Researcher: The target is a penicillin-binding C-terminal domain-containing protein from unclassified Elusimicrobiota, possibly just one domain of it.

Target sequence: MARNKMKSTTTFEEREIPCHRLASVSIEYPRNGETITHPSYTVQISAIPEAIGVEISIDGGEWLACRESLGLWWYDWERYEPGEHRLLVRISKDGGIVETSTPRRFTVILPS

Starting antibody Fv, with heavy (HC) and light (LC) chains each numbered sequentially: VH: EVQLVESGGGLVKPGGSLKLSCAASGFTFSSYQMSWVRQTPEKRLEWVAMINTRGSYTYYPDSVKGRFTISRDNAKNTLYLQMSSLRSEDTAMYYCARLSSDLYSDYWGQGTLVTVSS VL: DIQMTQSPASQSASLGESVTITCLASQTIYKELAWYQQKPGKSPQLLIYAADKLADGVPSRFSGSGSGTKFSFKISSLQAEDFVSYYCQQSLLKPYTFGGGTKLEIK

Folding the sequences together gives this model.
């Protein structure tokens, strides 16, 4: 079977941002079911203003801190495996962890 | 026909070591993440090690961390589990399992028995 | 670690009846749950993934449901070969923990 080379749509598209969030934290990019073809990718996360921290779990692994910038939260991800991946994010506020996102799924296709 | 065949189990005294092997066939071994799952005499299942496709990432629960090492040789289609500092609670049937893309154990070997007894 | 509480530990039933087995997760695992069947002397086999999707080749009398913290596994119209053990497993966060198992016995 020929190797399927998917488009790399890792950049922020111009999208209407909802007036209010349906959840305390959500992954904006990658989109569910997106295909990533670059060797690095920056995950974009939105959270309620009360969040004092955002953490990410990649493929069910340990919780890693995200950086805050420009009213959003970010994780610079590189050296990942090709194949399917799953992300979770969670917020913290004064008093502890308050909410975890639904899993975000996407696929990585890298040159072999 | 996916096949996973474990070997290397046996009787060992506490504090001892064993190395388990799992020979894989019927699929592209290097394309799949792999794991070891054990089943105690009480029939409880415990996920004890995981390795990604390239071997660059491994994971262990606290119960075995520091004592067990999972590895793979993709050229030989073989998964390994090096066990050291064995304890009586490590007595179990050890299964080699293939992880699906959704991280479920979709194929299992028949297991190899490890007995740790003083 | 996410704890999985499976009930009942054993269940008796007759051929042709239906049974339901329950797993409770200590925190939400969304739909990241699998069910396995284990026949005596054999390794577990995947029956259901993503809480409610049948694995290839699994008879339709097996079904799963639930999301969040409470999950059910049902066998309709029990066959003789179904009187074996069943396990749930969460796959949301490592380590991927199992329920304690349910042994199904024929009356």

Modeller: Every structure here is predicted, and the binding outcomes are computed from those structures rather than measured.

Researcher: The first trial puts valine in place of LC Tyr96. What happens?

Modeller: Computed binding goes up sharply, making this the current lead. The tyrosine, in CDR-L3, hydrogen-bonds to the backbone of target Asp59, whereas valine makes no lasting contact. Losing that bond doesn't explain the gain.

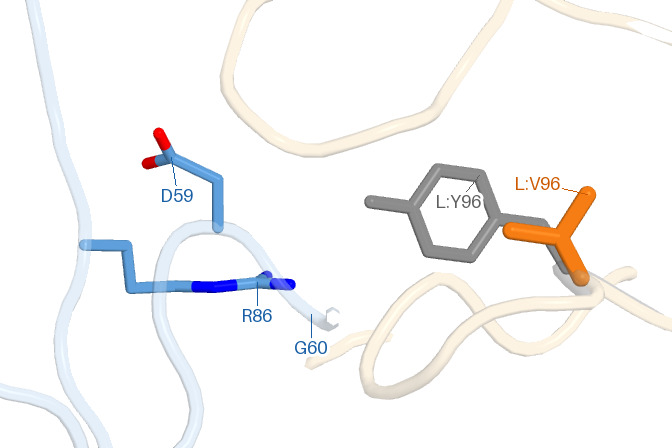
Valine (orange) in place of LC Tyr96 (gray), with target Asp59, Gly60 and Arg86 (blue). Here and below, any dashes link polar atoms that lie close in one sampled model; the text counts only contacts that most of the models share.

Researcher: What about lysine in place of HC Thr53?

Modeller: It comes out ahead in the prediction and is carried forward. In CDR-H2, a hydrogen bond to target Glu81 becomes a salt bridge, plausibly because the long, positive side chain suits that acidic loop residue. Elsewhere, HC Gln33 gains a bond to the target's Asp59 backbone and HC Tyr57 settles against target Gly61 and Glu62, while some LC contacts fade.

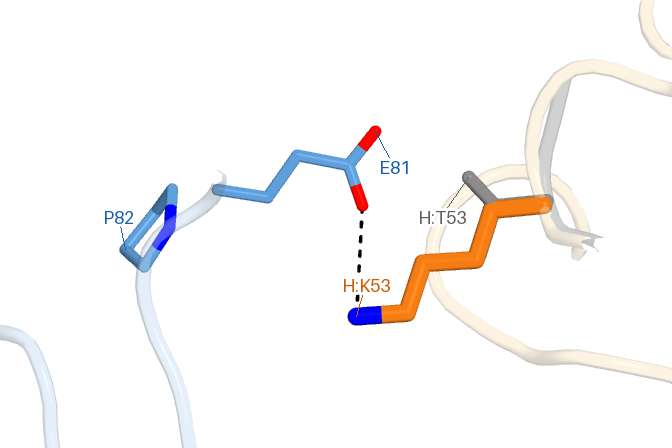
Lysine in place of HC Thr53 near target Glu81 and Pro82, with the old binder laid onto the new pose.

Researcher: And proline in place of LC Lys94?

Modeller: The ranking holds level, so lysine stays. Proline still rests against target Gly60 but lacks lysine's hydrogen bonds to the backbone of Gly60 and Gly61. The HC Lys53 salt bridge also drops out, so neither interaction looks indispensable.

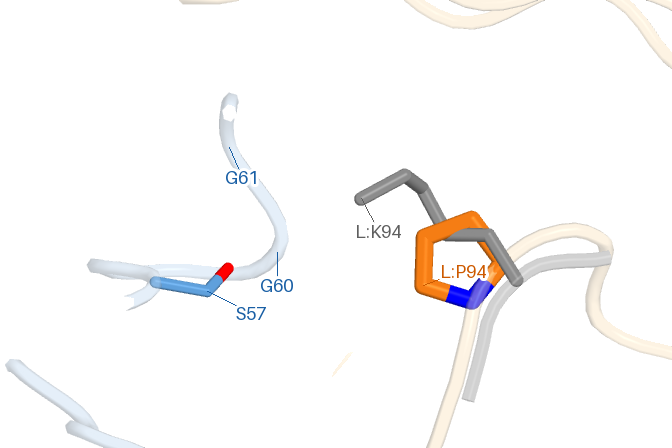
Proline in place of LC Lys94, with target Ser57, Gly60 and Gly61.

Researcher: Suppose we put aspartate in place of HC Ser101 and tryptophan in place of LC Leu92?

Modeller: That ranks far lower, with no reliable placement on the target. In the current lead, the CDR-H3 serine hydrogen-bonds to target Asp59 and the Glu84 backbone, while the leucine lies against target Leu88 and Pro103. Aspartate might be repelled by its acidic neighbours, or tryptophan might be too bulky; this trial can't separate the two.

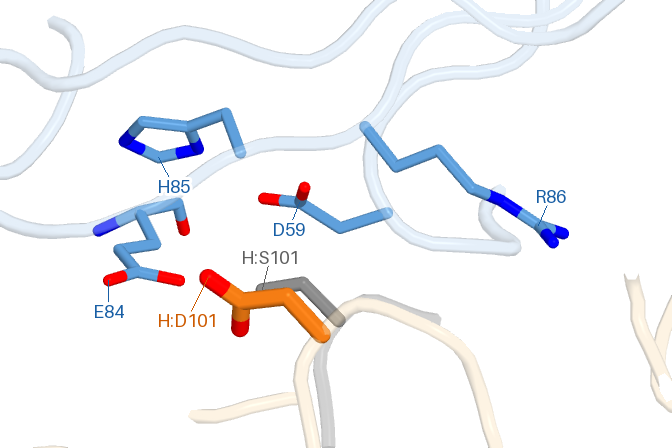
Aspartate in place of HC Ser101 near target Asp59, Glu84, His85 and Arg86, with the variant laid onto the earlier design's pose.

Researcher: How does glycine in place of LC Leu92 fare?

Modeller: Computed binding falls steeply, and the antibody's position becomes uncertain. Leucine covers target Leu88 and Pro103 while its backbone bonds to target Arg86. Glycine removes that hydrophobic cover and may loosen the loop that presents the backbone.

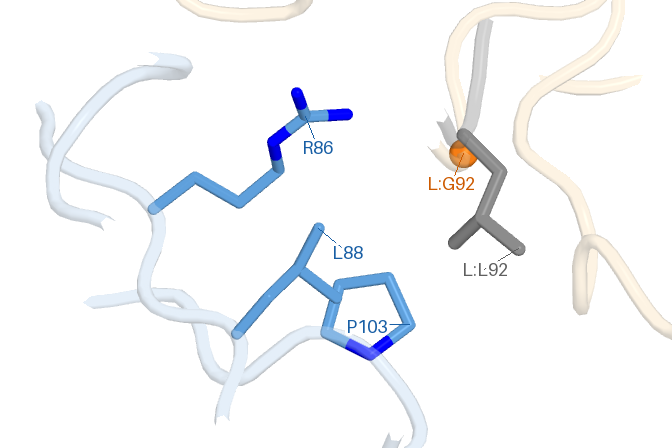
Glycine in place of LC Leu92, with target Arg86, Leu88 and Pro103.

Researcher: What of asparagine in place of HC Ser101, with glutamate in place of HC Asp102?

Modeller: The pair comes out behind in the prediction. Asparagine keeps the bond to the target's Glu84 backbone but loses touch with Asp59 and His85. Glutamate preserves the salt bridges to target Arg86 and Arg105, yet brings its negative charge near Glu84. The HC Lys53 salt bridge goes too. Either longer side chain could be a poor fit.

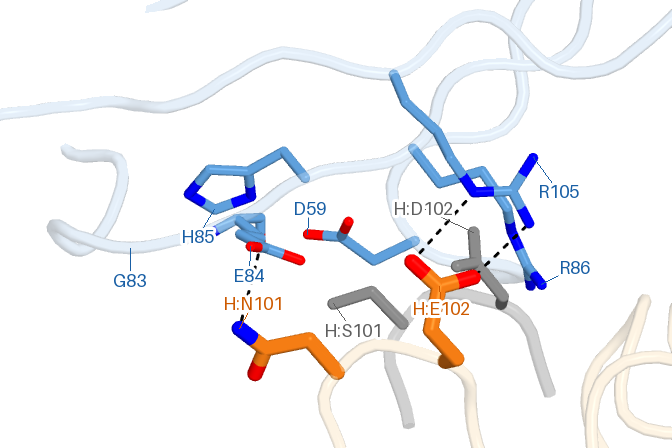
Asparagine and glutamate in place of HC Ser101 and Asp102, with target Asp59, Gly83, Glu84, His85, Arg86 and Arg105.

Researcher: And valine in place of LC Leu93?

Modeller: It ranks lower. Leucine only grazes target Trp63, Leu88 and Thr100, and the shorter valine no longer reaches Trp63. HC Ser101 also loses its bond to target Asp59. Reach may matter, though such faint contacts make a thin explanation.

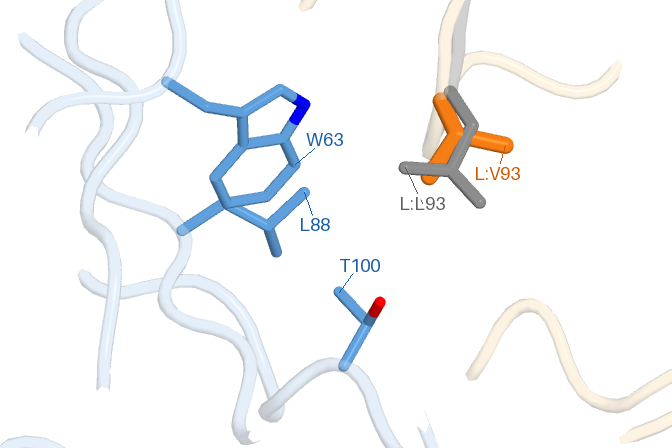
Valine in place of LC Leu93, with target Trp63, Leu88 and Thr100.

Researcher: What does threonine in place of HC Ser101 do?

Modeller: Computed binding is essentially unchanged, and serine remains. Threonine sits against target Asp59 without serine's hydrogen bonds, suggesting that a small, neutral residue can manage here without them.

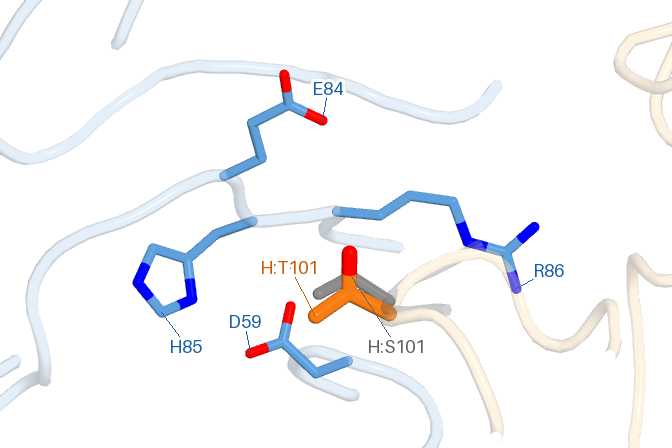
Threonine in place of HC Ser101, with target Asp59, Glu84, His85 and Arg86.

Researcher: Take serine in place of LC Tyr30, together with glutamate in place of LC Ser91.

Modeller: Computed binding goes down. The CDR-L1 tyrosine lies along target Ser101, Thr102 and Pro103 and bonds to the Thr100 backbone; serine merely brushes that loop. Glutamate retains position 91's backbone bond to target Arg86. Losing the ring is a plausible cause, but neither substitution is isolated.

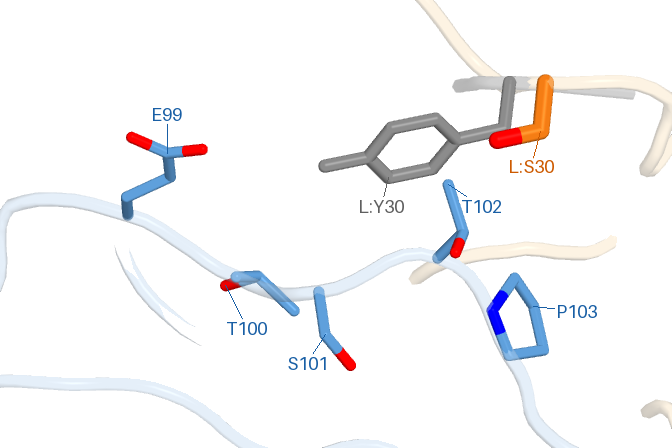
Serine in place of LC Tyr30, with target Glu99, Thr100, Ser101, Thr102 and Pro103.

Researcher: How about phenylalanine in place of both HC Tyr57 and LC Leu92?

Modeller: The prediction is about even, so neither is kept. HC Phe57 meets target Gly61 and Glu62 as tyrosine does, suggesting the hydroxyl is dispensable. LC Phe92 keeps the backbone bond to target Arg86 and the contact with Leu88, trading Pro103 for Thr100. That site apparently accommodates another sizeable hydrophobic residue.

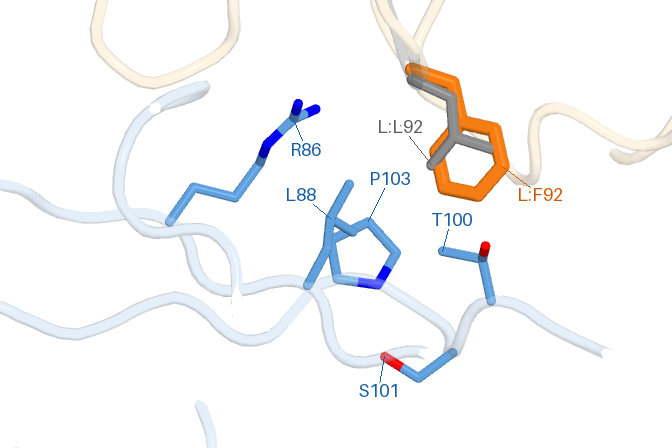
Phenylalanine in place of LC Leu92, with target Arg86, Leu88, Thr100, Ser101 and Pro103.

Researcher: And serine in place of HC Met34, with tyrosine in place of LC Val96?

Modeller: This ranks higher and becomes the current lead. Neither residue at HC 34, in CDR-H1, engages the target, and the restored tyrosine only skims target Gly60 and Arg86. HC Met50 now meets Gly60, and HC Ser101 switches from target Asp59 to the Glu84 side chain. The loops may settle differently, but neither substitution earns sole credit. Given the first trial, the preference at LC 96 may depend on its surroundings.

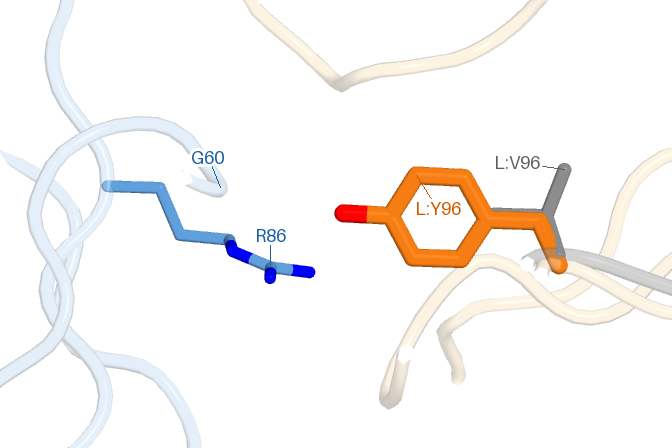
Tyrosine in place of LC Val96, with target Gly60 and Arg86.

Researcher: What follows from tyrosine in place of LC Ser91?

Modeller: There is no real change in rank, and serine is retained. Both bond to target Arg86 through their backbone, which probably explains why such different side chains are tolerated.

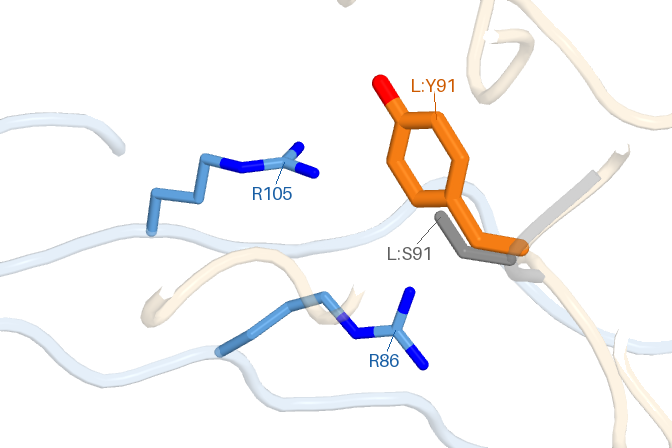
Tyrosine in place of LC Ser91, with target Arg86 and Arg105.

Researcher: And serine in place of HC Gly55?

Modeller: Computed binding stays about where it is, so glycine remains. Neither residue at this CDR-H2 position makes a persistent target contact.

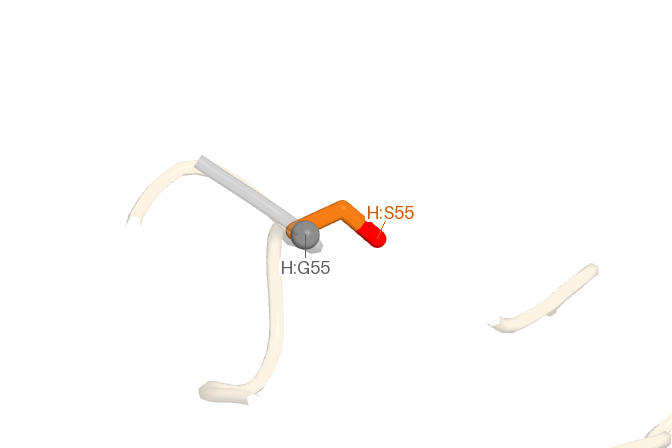
Serine in place of HC Gly55, with no target residue close enough to draw.

Researcher: What about asparagine in place of HC Tyr57?

Modeller: It comes out far behind in the prediction. The ring lies against target Gly61 and Glu62, and asparagine makes neither contact. HC Gln33 and Met50 lose their hold on the same loop, and the HC Lys53 salt bridge disappears. Since phenylalanine is tolerated, a broad aromatic face probably helps seat the heavy chain.

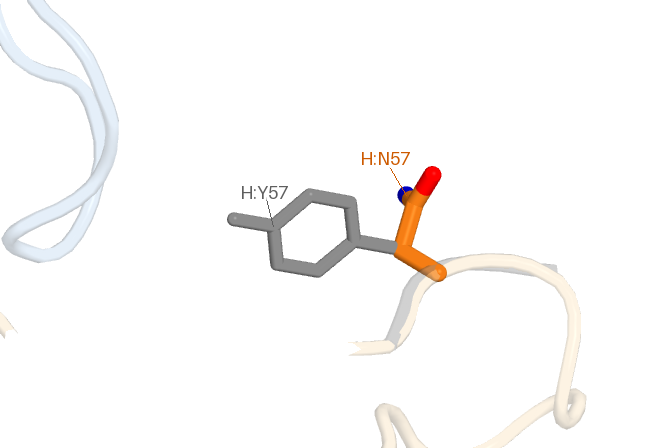
Asparagine in place of HC Tyr57, with the old binder laid onto the new pose and no target residue close enough to draw.

Researcher: Consider serine in place of HC Gly55 again, with glutamate in place of LC Lys31.

Modeller: It ranks alongside the current lead, which stands. Neither position engages the target before or after, which may be why even a charge reversal in CDR-L1 matters little.

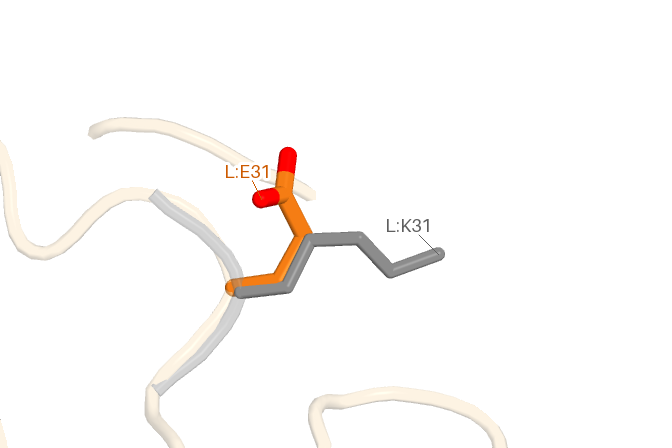
Glutamate in place of LC Lys31, with no target residue close enough to draw.

Researcher: Which design is best overall?

Modeller: The one from the eleventh trial, with serine in place of HC Met34, lysine in place of HC Thr53, and LC Tyr96 restored. Its computed binding is far above the start's, and its interface is confidently predicted.

Final sequence: VH: EVQLVESGGGLVKPGGSLKLSCAASGFTFSSYQSSWVRQTPEKRLEWVAMINKRGSYTYYPDSVKGRFTISRDNAKNTLYLQMSSLRSEDTAMYYCARLSSDLYSDYWGQGTLVTVSS VL: DIQMTQSPASQSASLGESVTITCLASQTIYKELAWYQQKPGKSPQLLIYAADKLADGVPSRFSGSGSGTKFSFKISSLQAEDFVSYYCQQSLLKPYTFGGGTKLEIK

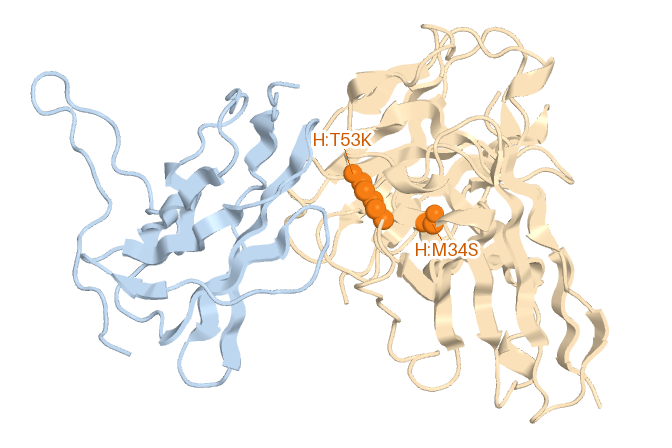
The final complex, with the target pale blue, the binder pale orange and side chains differing from the start as orange spheres.

Researcher: So what does this target want from a binder?

Modeller: The predictions favor an aromatic ring at HC 57 against target Gly61 and Glu62, and leucine or phenylalanine at LC 92 against target Leu88. They favor lysine at HC 53 near target Glu81, a small neutral residue at HC 101, leucine over valine at LC 93, and probably tyrosine at LC 30 along the target's Thr100 to Pro103 stretch. Target Arg86 and Arg105 are met by acidic side chains at LC 32 and HC 102 and, for Arg86, the backbone of LC 91 and 92, though no trial tests removing those interactions alone.

The clearest things to avoid are glycine at LC 92 and asparagine at HC 57. Aspartate at HC 101 and tryptophan at LC 92 are suspect, but are seen only together.